Mutating a nanobody against a Bursaphelenchus peptidase S8 pro-domain protein

The target was a peptidase S8 pro-domain domain-containing protein from Bursaphelenchus, possibly a single domain of it.

Target sequence: MADQVTLKLKEADDNKAKEVAELYGFEVKGESFMESHYFLHYSNPSLTVEQKQTQLEQLNSDPFVHWAKSTSPKSV

Starting nanobody, numbered sequentially along the chain: QVQLVESGGGLVQAGDSLRLSCAASGRKFDILGMGWFRQAPGKERERVASIMLDGDDTDYADSVKGRFTISRDNAKRTLYLQMNTLKPEDTAVYYCAAKSDDRSRYWGQGTQVTVSS

Predicted structure:
């Protein structure tokens, strides 16, 4: 599983994005590029695939989160 | 490294359509998302539309929902913005942007869109 996760909040809120990410074991990486979308990495790179999936599911359960999913960069 | 070049801007009348293109050139690189931004004279640059490259999620500013559509043609390395039912308040310089996986942002030079009543 890639270390890259994309978070979409129900509303754009940079402070909320940081708070939510940290609560579930993620870090917001870089400045927001797209409104309400935030790029996250797992704070602990040593997690197993199963642990990463569990953390992602927990993040998705947060009431401020529209969705979160594992993402990979695309060559352009 | 990567260059983004916008085209398709111009002077049109309210109600007209335009399609903007943003061609990527230079060395290929990995990106997470692309988008269109605009800046009118004396105003802050604002997001118009964005698209994730992994998955097809898009997001639009409220002022353009239902009128503008973002899309990509991967084979042509080109991002598009279809702008329908243009209004004078859409007048701005439109910029293409890309976000790479190293957290860098890349910007084009912009293309002017002017909508007269």
């Amino acid at each position: 599983m890639a270390d890259q996760v994309t978070l979409k909040l129900k509303e754009a809120d940079d402070n909320k994005a940081k708070e939510v990410a940290e609560l579930y074991g993620f870090e917001v990486k870089g400045e927001s590029f797209m409104e309400s979308h935030y790029f996250l990495h797992y704070s602990n790179p040593s997690l197993t695939v199963e642990q990463k999936q569990t953390q992602l599911e927990q993040l998705n359960s947060d009431p401020f989160v529209h969705w979160a999913k594992s993402t990979s960069p695309k060559s352009v | 490294q990567v260059q983004l070049v916008e085209s398709g801007g111009g002077l049109v009348q309210a109600g007209d359509s335009l399609r903007l293109s943003c061609a990527a050139s230079g060395r290929k690189f990995d990106i997470l998302g692309m988008g269109w931004f605009r800046q009118a004279p004396g105003k802050e640059r604002e997001r118009v539309a964005s698209i994730m490259l992994d998955g097809d999620d898009t997001d639009y500013a409220d002022s353009v929902k239902g009128r503008f559509t973002i899309s990509r043609d991967n084979a042509k390395r080109t991002l598009y913005l279809q702008m329908n039912t243009l209004k004078p308040e859409d007048t701005a310089v439109y910029y293409c942007a890309a976000k790479s996986d190293d957290r860098s942002r890349y910007w084009g030079q912009g293309t002017q869109v002017t909508v007269s009543s």

All structures and binding effects described here were predicted by computation, not measured in experiments.

Trial 1. Together, p.Ile31Leu and p.Asp57Ile were predicted to weaken binding. In the parent, binder Ile31 in CDR1 shared a backbone hydrogen bond with target Lys74 and lay against Val76. Binder Asp57 in CDR2 formed a salt bridge with target Lys8, hydrogen-bonded to His37 and touched Trp67. Isoleucine cannot supply those polar interactions, a plausible cost, but the mutant could not be placed reliably on the target. The starting design remained the parent.

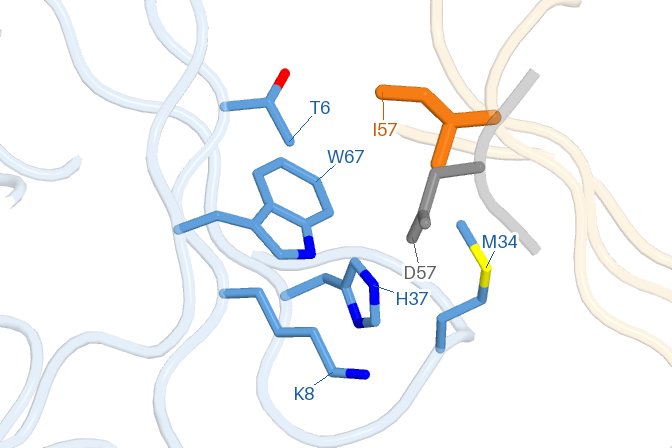
The p.Asp57Ile site near target Lys8, His37 and Trp67, with the old side chain gray, the new one orange and target residues blue. Only one of the repeated predictions is pictured each time, with dashes for its possible hydrogen bonds; the text counts only contacts that most of the models share.

Trial 2. With p.Phe29Ser and p.Lys99Val, predicted affinity increased. Binder Ser29 kept the backbone hydrogen bond to target Val76 but gave up the phenylalanine's packing. In CDR3, Val99 met target Phe33 and Phe39 as lysine had, and an uncharged side chain probably suited those rings better. Binder Arg103 also gained hydrogen bonds to target Gln4 and the Lys29 backbone. Both mutations were carried forward.

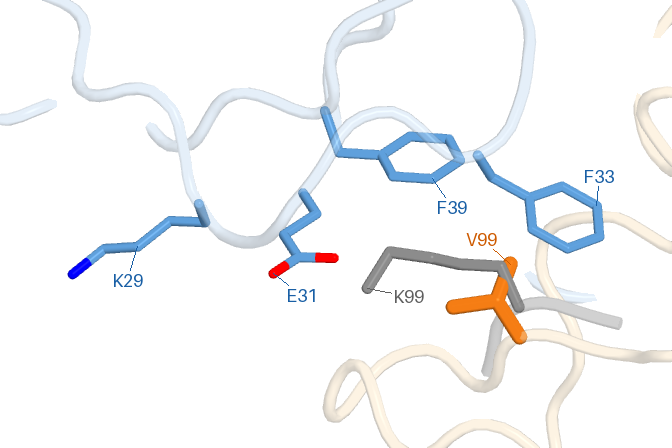
The p.Lys99Val site with target Phe33 and Phe39.

Trial 3. The CDR2 pair p.Asp54Leu and p.Thr58Asn was predicted to diminish binding sharply, and no dependable complex emerged. Binder Asp54 had rested against target Thr71 and Lys74 and hydrogen-bonded to the Ser72 backbone, whereas Thr58 only grazed target Met34. Losing the carboxylate in this polar setting seemed the likelier cause. The parent was kept.

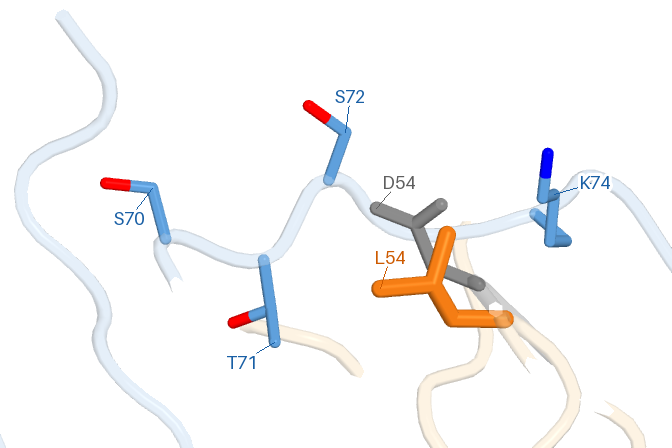
The p.Asp54Leu site with target Thr71, Ser72 and Lys74.

Trial 4. Predicted affinity was lower with p.Lys28Thr and p.Arg103Gly. In CDR1, Thr28 made a backbone hydrogen bond to target Val76, where lysine had only packed, while binder Ser29 lost its own. In CDR3, glycine gave up the arginine's hydrogen bonds to target Gln4 and the Lys29 backbone, along with its packing on Lys29 and Phe39. Removing that long, well-connected side chain probably outweighed any gain. Neither mutation was retained.

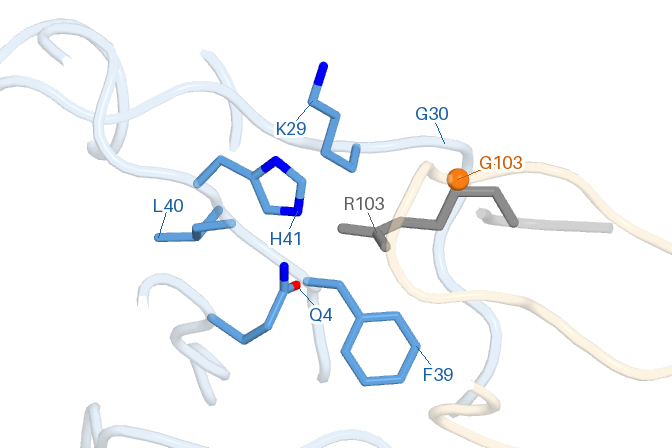
The p.Arg103Gly site with target Gln4, Lys29 and Phe39.

Trial 5. Combining p.Asp30Thr with p.Ile51Val was predicted to weaken binding. Binder Asp30 in CDR1 had leaned on target Pro73, which threonine scarcely reached. Position 51 in CDR2 was marginal to target Met34 with either side chain. Binder Leu32 and Asp54 also traded packing partners, so a small shift of the loops may have contributed, though the contacts gave no clear explanation. The parent stood.

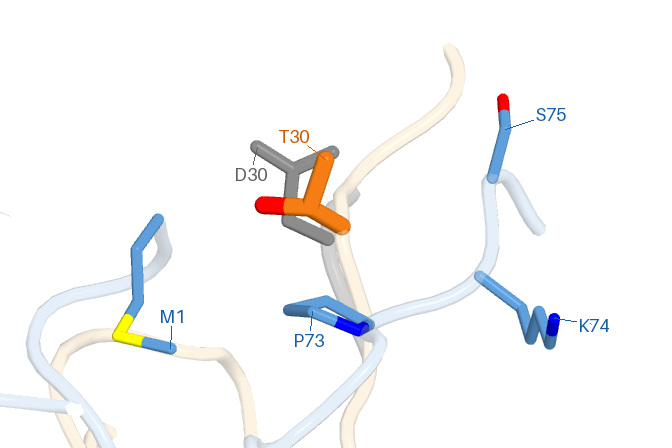
The p.Asp30Thr site with target Pro73 and Lys74.

Trial 6. Predicted affinity decreased after p.Leu53Phe and p.Asp57Met, both in CDR2. Phe53 kept the leucine's contact with target Lys74 and extended to Val76. Met57 still touched target Trp67, but the salt bridge to Lys8 and hydrogen bond to His37 were gone. As in trial 1, a hydrophobic replacement appeared to suit this polar site poorly, although it again had a companion mutation. Both were discarded.

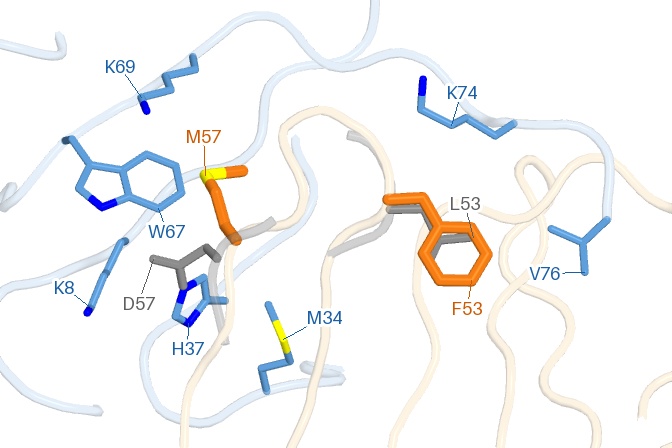
The p.Asp57Met and p.Leu53Phe sites with target Lys8, His37, Trp67, Lys74 and Val76.

Trial 7. Introducing p.Gly33Pro and p.Leu53Trp was predicted to be highly damaging. Binder Gly33 in CDR1 had only brushed target Phe33, and Leu53 had lain against target Lys74. Proline restricts the backbone and tryptophan needs much more room, so either might have distorted the loops, but the model gave no trustworthy arrangement in which to check. The parent was unchanged.

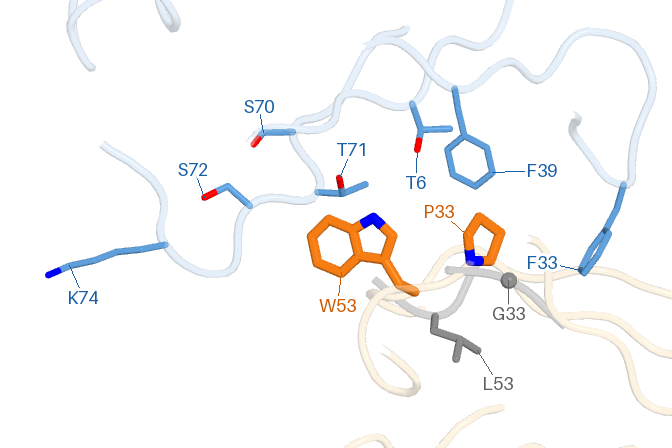
The p.Leu53Trp and p.Gly33Pro sites with target Phe33 and Lys74.

Trial 8. The combination of p.Lys28Thr, p.Met52His and p.Gly55Leu was predicted to boost binding greatly. Thr28 again took over the backbone hydrogen bond to target Val76. In CDR2, His52 preserved the methionine's packing on target Thr6, Met34 and Phe39, and added a hydrogen bond to Thr6 and contact with Thr71. Gly55 had hardly reached the target, whereas leucine settled against Thr6, Trp67 and Thr71. Covering this strand surface while pairing with its hydroxyl plausibly helped, though the individual contributions were not separated. All three mutations entered the parent.

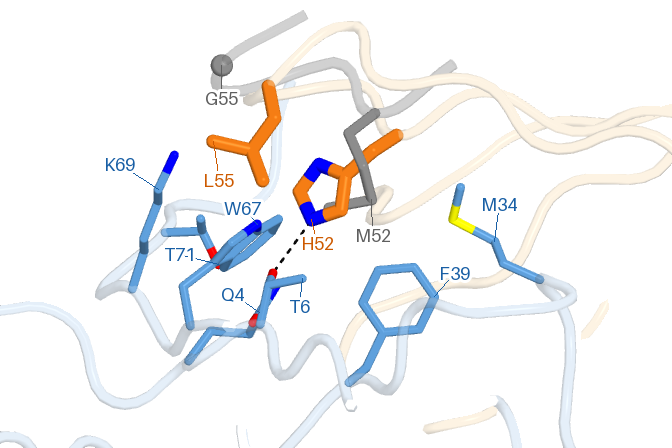
The p.Met52His and p.Gly55Leu sites with target Thr6, Met34, Phe39, Trp67 and Thr71.

Trial 9. The CDR1 mutations p.Ile31Val and p.Gly35Asn were predicted to be tolerated, with affinity about level. Val31 reproduced the isoleucine's backbone bond to target Lys74 and packing on Val76. Asn35 packed against target Phe33 and bonded to its backbone, which glycine had barely approached. However, binder Phe37 lost contact with that ring and binder Arg47 exchanged partners, so gains and losses may have cancelled. The parent was retained.

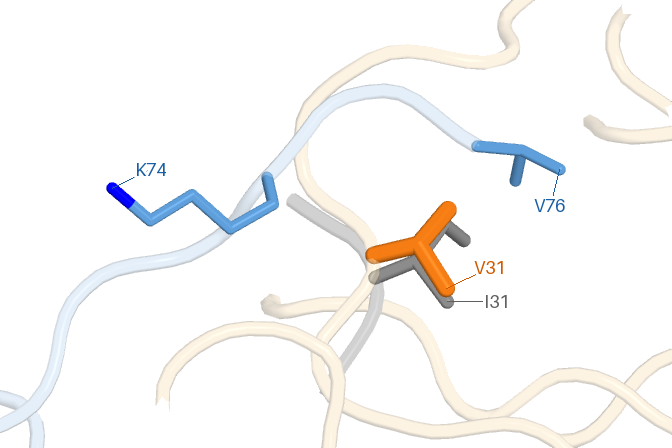
The p.Ile31Val site with target Lys74 and Val76.

Trial 10. Predicted affinity fell steeply with p.Ile31Leu, p.Asp54Ala and p.Arg105Phe, and the binding mode became uncertain. Binder Ile31 had held target Lys74 and Val76. Asp54 had bonded to the target Ser72 backbone and, in this parent, formed a salt bridge with Lys74. Arg105 in CDR3 had hydrogen-bonded to the backbone of target Glu31 and Ser32 and packed on Glu31 and Phe33. Neither alanine nor phenylalanine can make such side-chain bonds, so two polar anchors were probably lost together. None was kept.

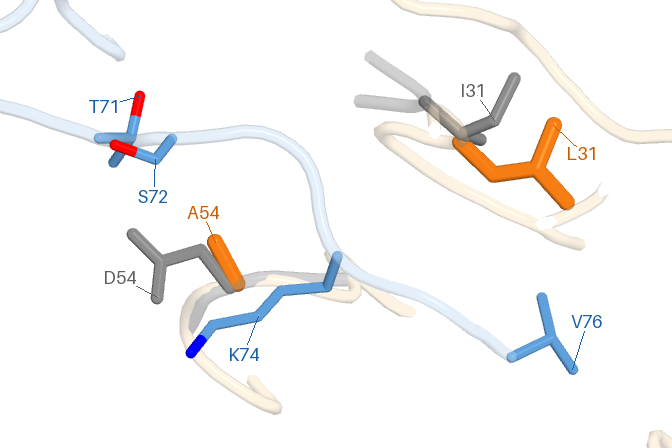
The p.Asp54Ala and p.Ile31Leu sites with target Thr71, Ser72, Lys74 and Val76.

Trial 11. Pairing p.Leu32Tyr with p.Asp54Tyr was predicted to weaken binding severely. Binder Leu32 in CDR1 had fitted among target Gln4, Phe39 and Pro73, where tyrosine might have been too large. Tyr54 removed the charge that complemented target Lys74. As with the earlier Asp54 replacements, no reliable structure was obtained, which pointed toward the aspartate without isolating it. The parent stayed.

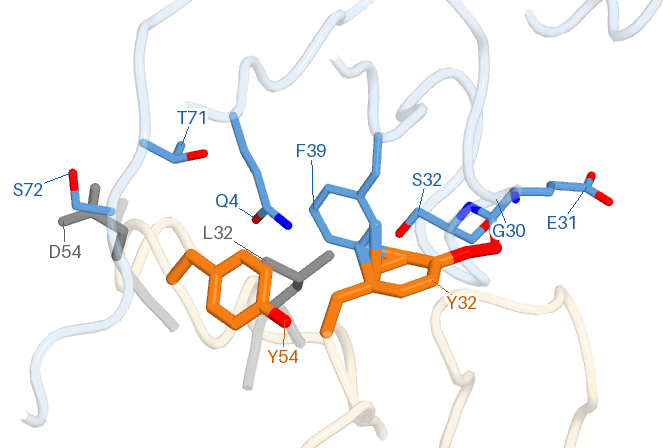
The p.Asp54Tyr and p.Leu32Tyr sites with target Gln4, Phe39, Thr71 and Ser72.

Trial 12. In CDR1, p.Asp30Ser and p.Ile31Met were predicted to be advantageous. Both positions kept their backbone hydrogen bonds to target Lys74, and Met31 packed on Val76 as isoleucine had. Farther away, binder Arg103 gained packing and a backbone hydrogen bond at target Phe39. The local contacts did not explain the improvement, which may have reflected a subtle reseating of the nanobody. This variant became the parent.

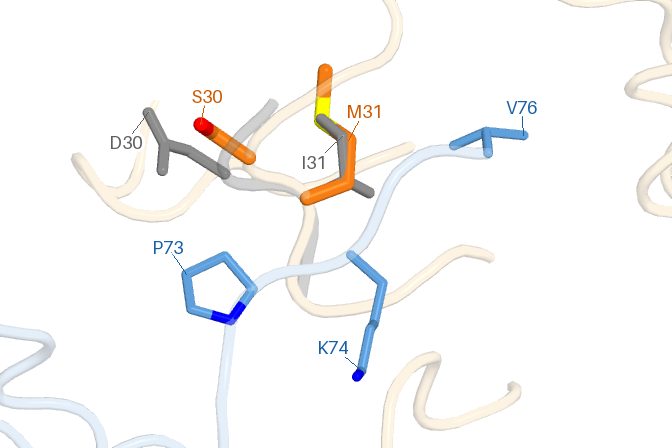
The p.Ile31Met and p.Asp30Ser sites with target Pro73, Lys74 and Val76.

Trial 13. Predicted affinity was far lower with p.Ser29Trp, p.Met34Tyr and p.Leu53Lys, and the complex could not be modelled with confidence. Binder Ser29 had lain at the fringe of target Lys74 and Ser75, binder Met34 in CDR1 against target Val76, and Leu53 against target Lys74. Two large rings could have crowded CDR1, while Lys53 could have repelled the target lysine. All three were dropped.

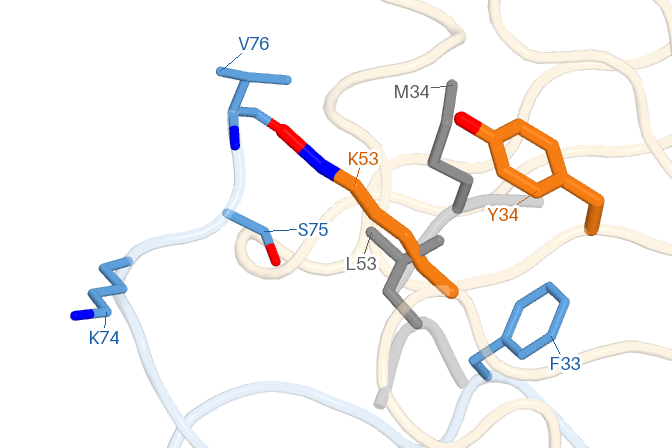
The p.Leu53Lys and p.Met34Tyr sites with target Lys74, Ser75 and Val76.

Trial 14. Making p.Met31Ile and p.Met34Val was predicted to diminish binding substantially. Ile31 kept the methionine's contacts with target Lys74 and Val76, but the shorter Val34 no longer packed on Val76. In the framework, binder Arg47 lost its salt bridge to target Asp14 and its hydrogen bonds to Ser32 and the Met34 backbone. Since isoleucine had served at position 31 in earlier parents, the valine was the stronger suspect. The parent was kept.

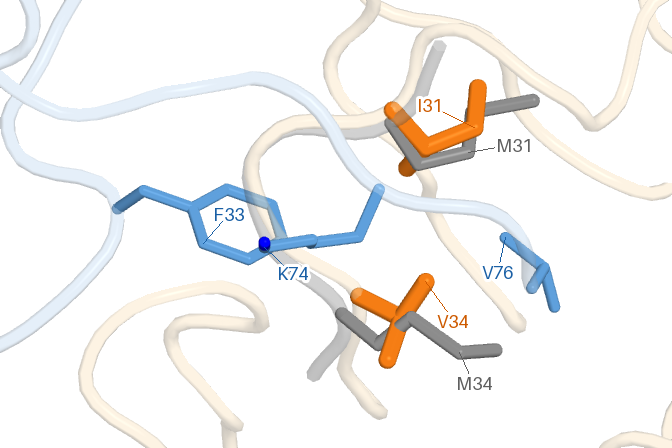
The p.Met31Ile and p.Met34Val sites with target Phe33, Lys74 and Val76.

Trial 15. With p.Ser29Asn, p.Leu32Trp and p.Ala97Asp, predicted affinity decreased greatly. Binder position 29 stayed peripheral, and Trp32 kept the leucine's partners while adding target Thr71 and Ser72. In CDR3, Asp97 lost the alanine's contact with target Phe33, as did binder Phe37, and binder Arg47 lost its Asp14 salt bridge. A charge beside the target's aromatic ring was probably unfavorable, though the tryptophan's bulk could also have mattered. None was adopted.

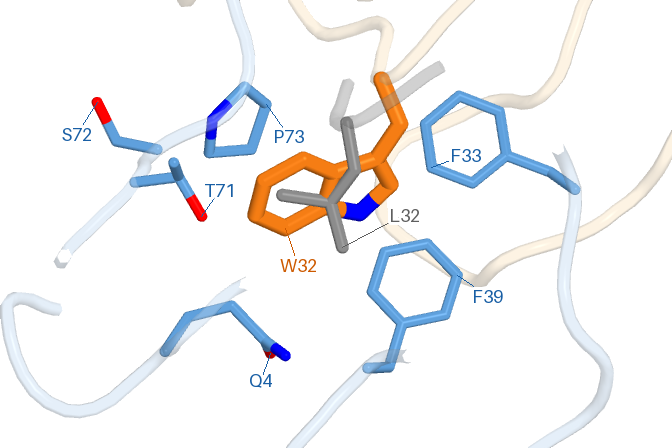
The p.Leu32Trp site with target Gln4, Phe39, Thr71, Ser72 and Pro73.

Trial 16. The mutations p.His52Ile and p.Arg105His were predicted to weaken binding. Ile52 still packed on target Thr6 and Phe39 and exchanged Met34 and Thr71 for Phe33 and His37, but could not hydrogen-bond to Thr6. His105, shorter than arginine, lost the bonds to the target Glu31 and Ser32 backbone and the packing on Glu31 and Phe33. These lost hydrogen bonds offered a plausible explanation, and the parent remained.

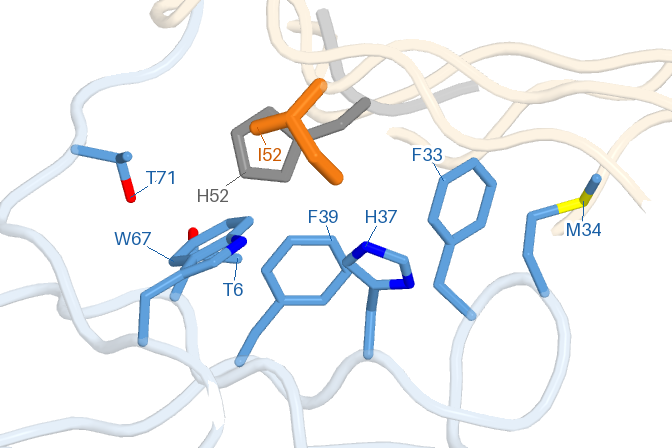
The p.His52Ile site with target Thr6, Phe33, Met34, His37, Phe39 and Thr71.

Trial 17. Predicted affinity was much lower for p.Leu53Phe with p.Asp59Gly. Phe53 again touched target Lys74 and Val76. Binder Asp59 in CDR2 had hydrogen-bonded to the backbone of target Glu35, Ser36 and His37 and to the latter two side chains, and glycine lost this whole network. Binder Arg47 also let go of target Asp14, Ser32 and Met34. Removing the carboxylate probably loosened the hold on this target loop. Neither mutation was kept.

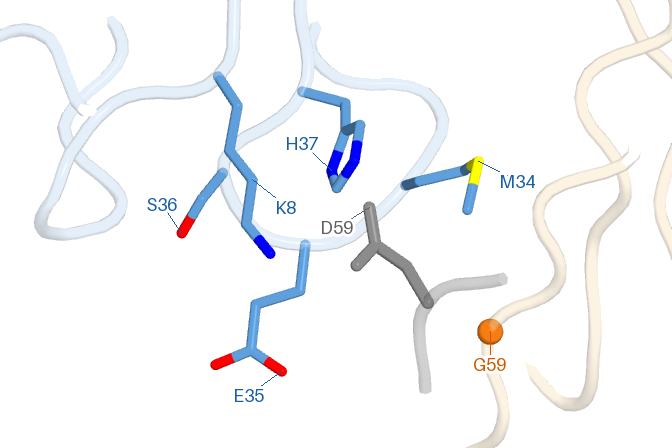
The p.Asp59Gly site with target Met34, Glu35, Ser36 and His37.

The best design came from trial 12 and carried p.Lys28Thr, p.Phe29Ser, p.Asp30Ser, p.Ile31Met, p.Met52His, p.Gly55Leu and p.Lys99Val. Its predicted affinity was far higher than the starting design's, and its interface was modelled with confidence.

Final sequence: QVQLVESGGGLVQAGDSLRLSCAASGRTSSMLGMGWFRQAPGKERERVASIHLDLDDTDYADSVKGRFTISRDNAKRTLYLQMNTLKPEDTAVYYCAAVSDDRSRYWGQGTQVTVSS

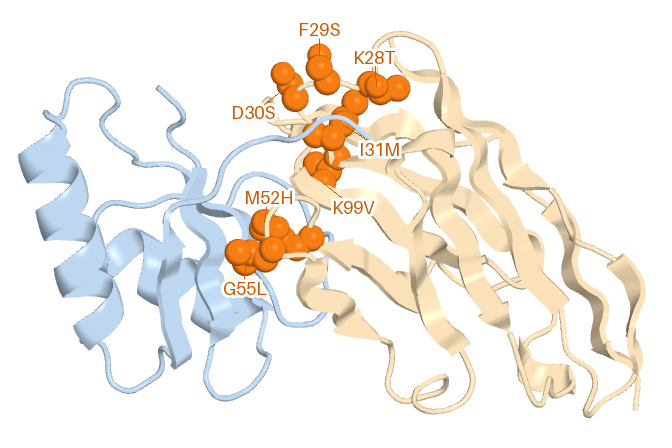
The final complex, with the target pale blue, the binder pale orange and side chains that differ from the start as orange spheres.

Although no mutation was tested alone, the predictions favored a consistent pattern. Along the target's C-terminal tail, they favored backbone pairing with Lys74 and Val76 from binder positions 28, 30 and 31, with methionines at 31 and 34 against Val76. Target Phe33 and Phe39 were best met by modest nonpolar side chains at binder Leu32, Ala97 and Val99. The strand surface around target Thr6 suited a hydrogen-bonding ring at binder position 52 and a leucine at 55 reaching Trp67.

Around these patches, the predictions favored binder aspartates at 54, facing target Ser72 and Lys74, and at 57 and 59, facing the loop ending at His37. They also favored binder arginines at 47, paired with target Asp14 and Glu35, and at 103 and 105, reaching backbone groups. Changes to avoid, on this computed evidence, were replacing those charged anchors with short or hydrophobic residues, putting larger aromatics at binder 32 or 53, replacing binder Met34, and placing a charge against target Phe33.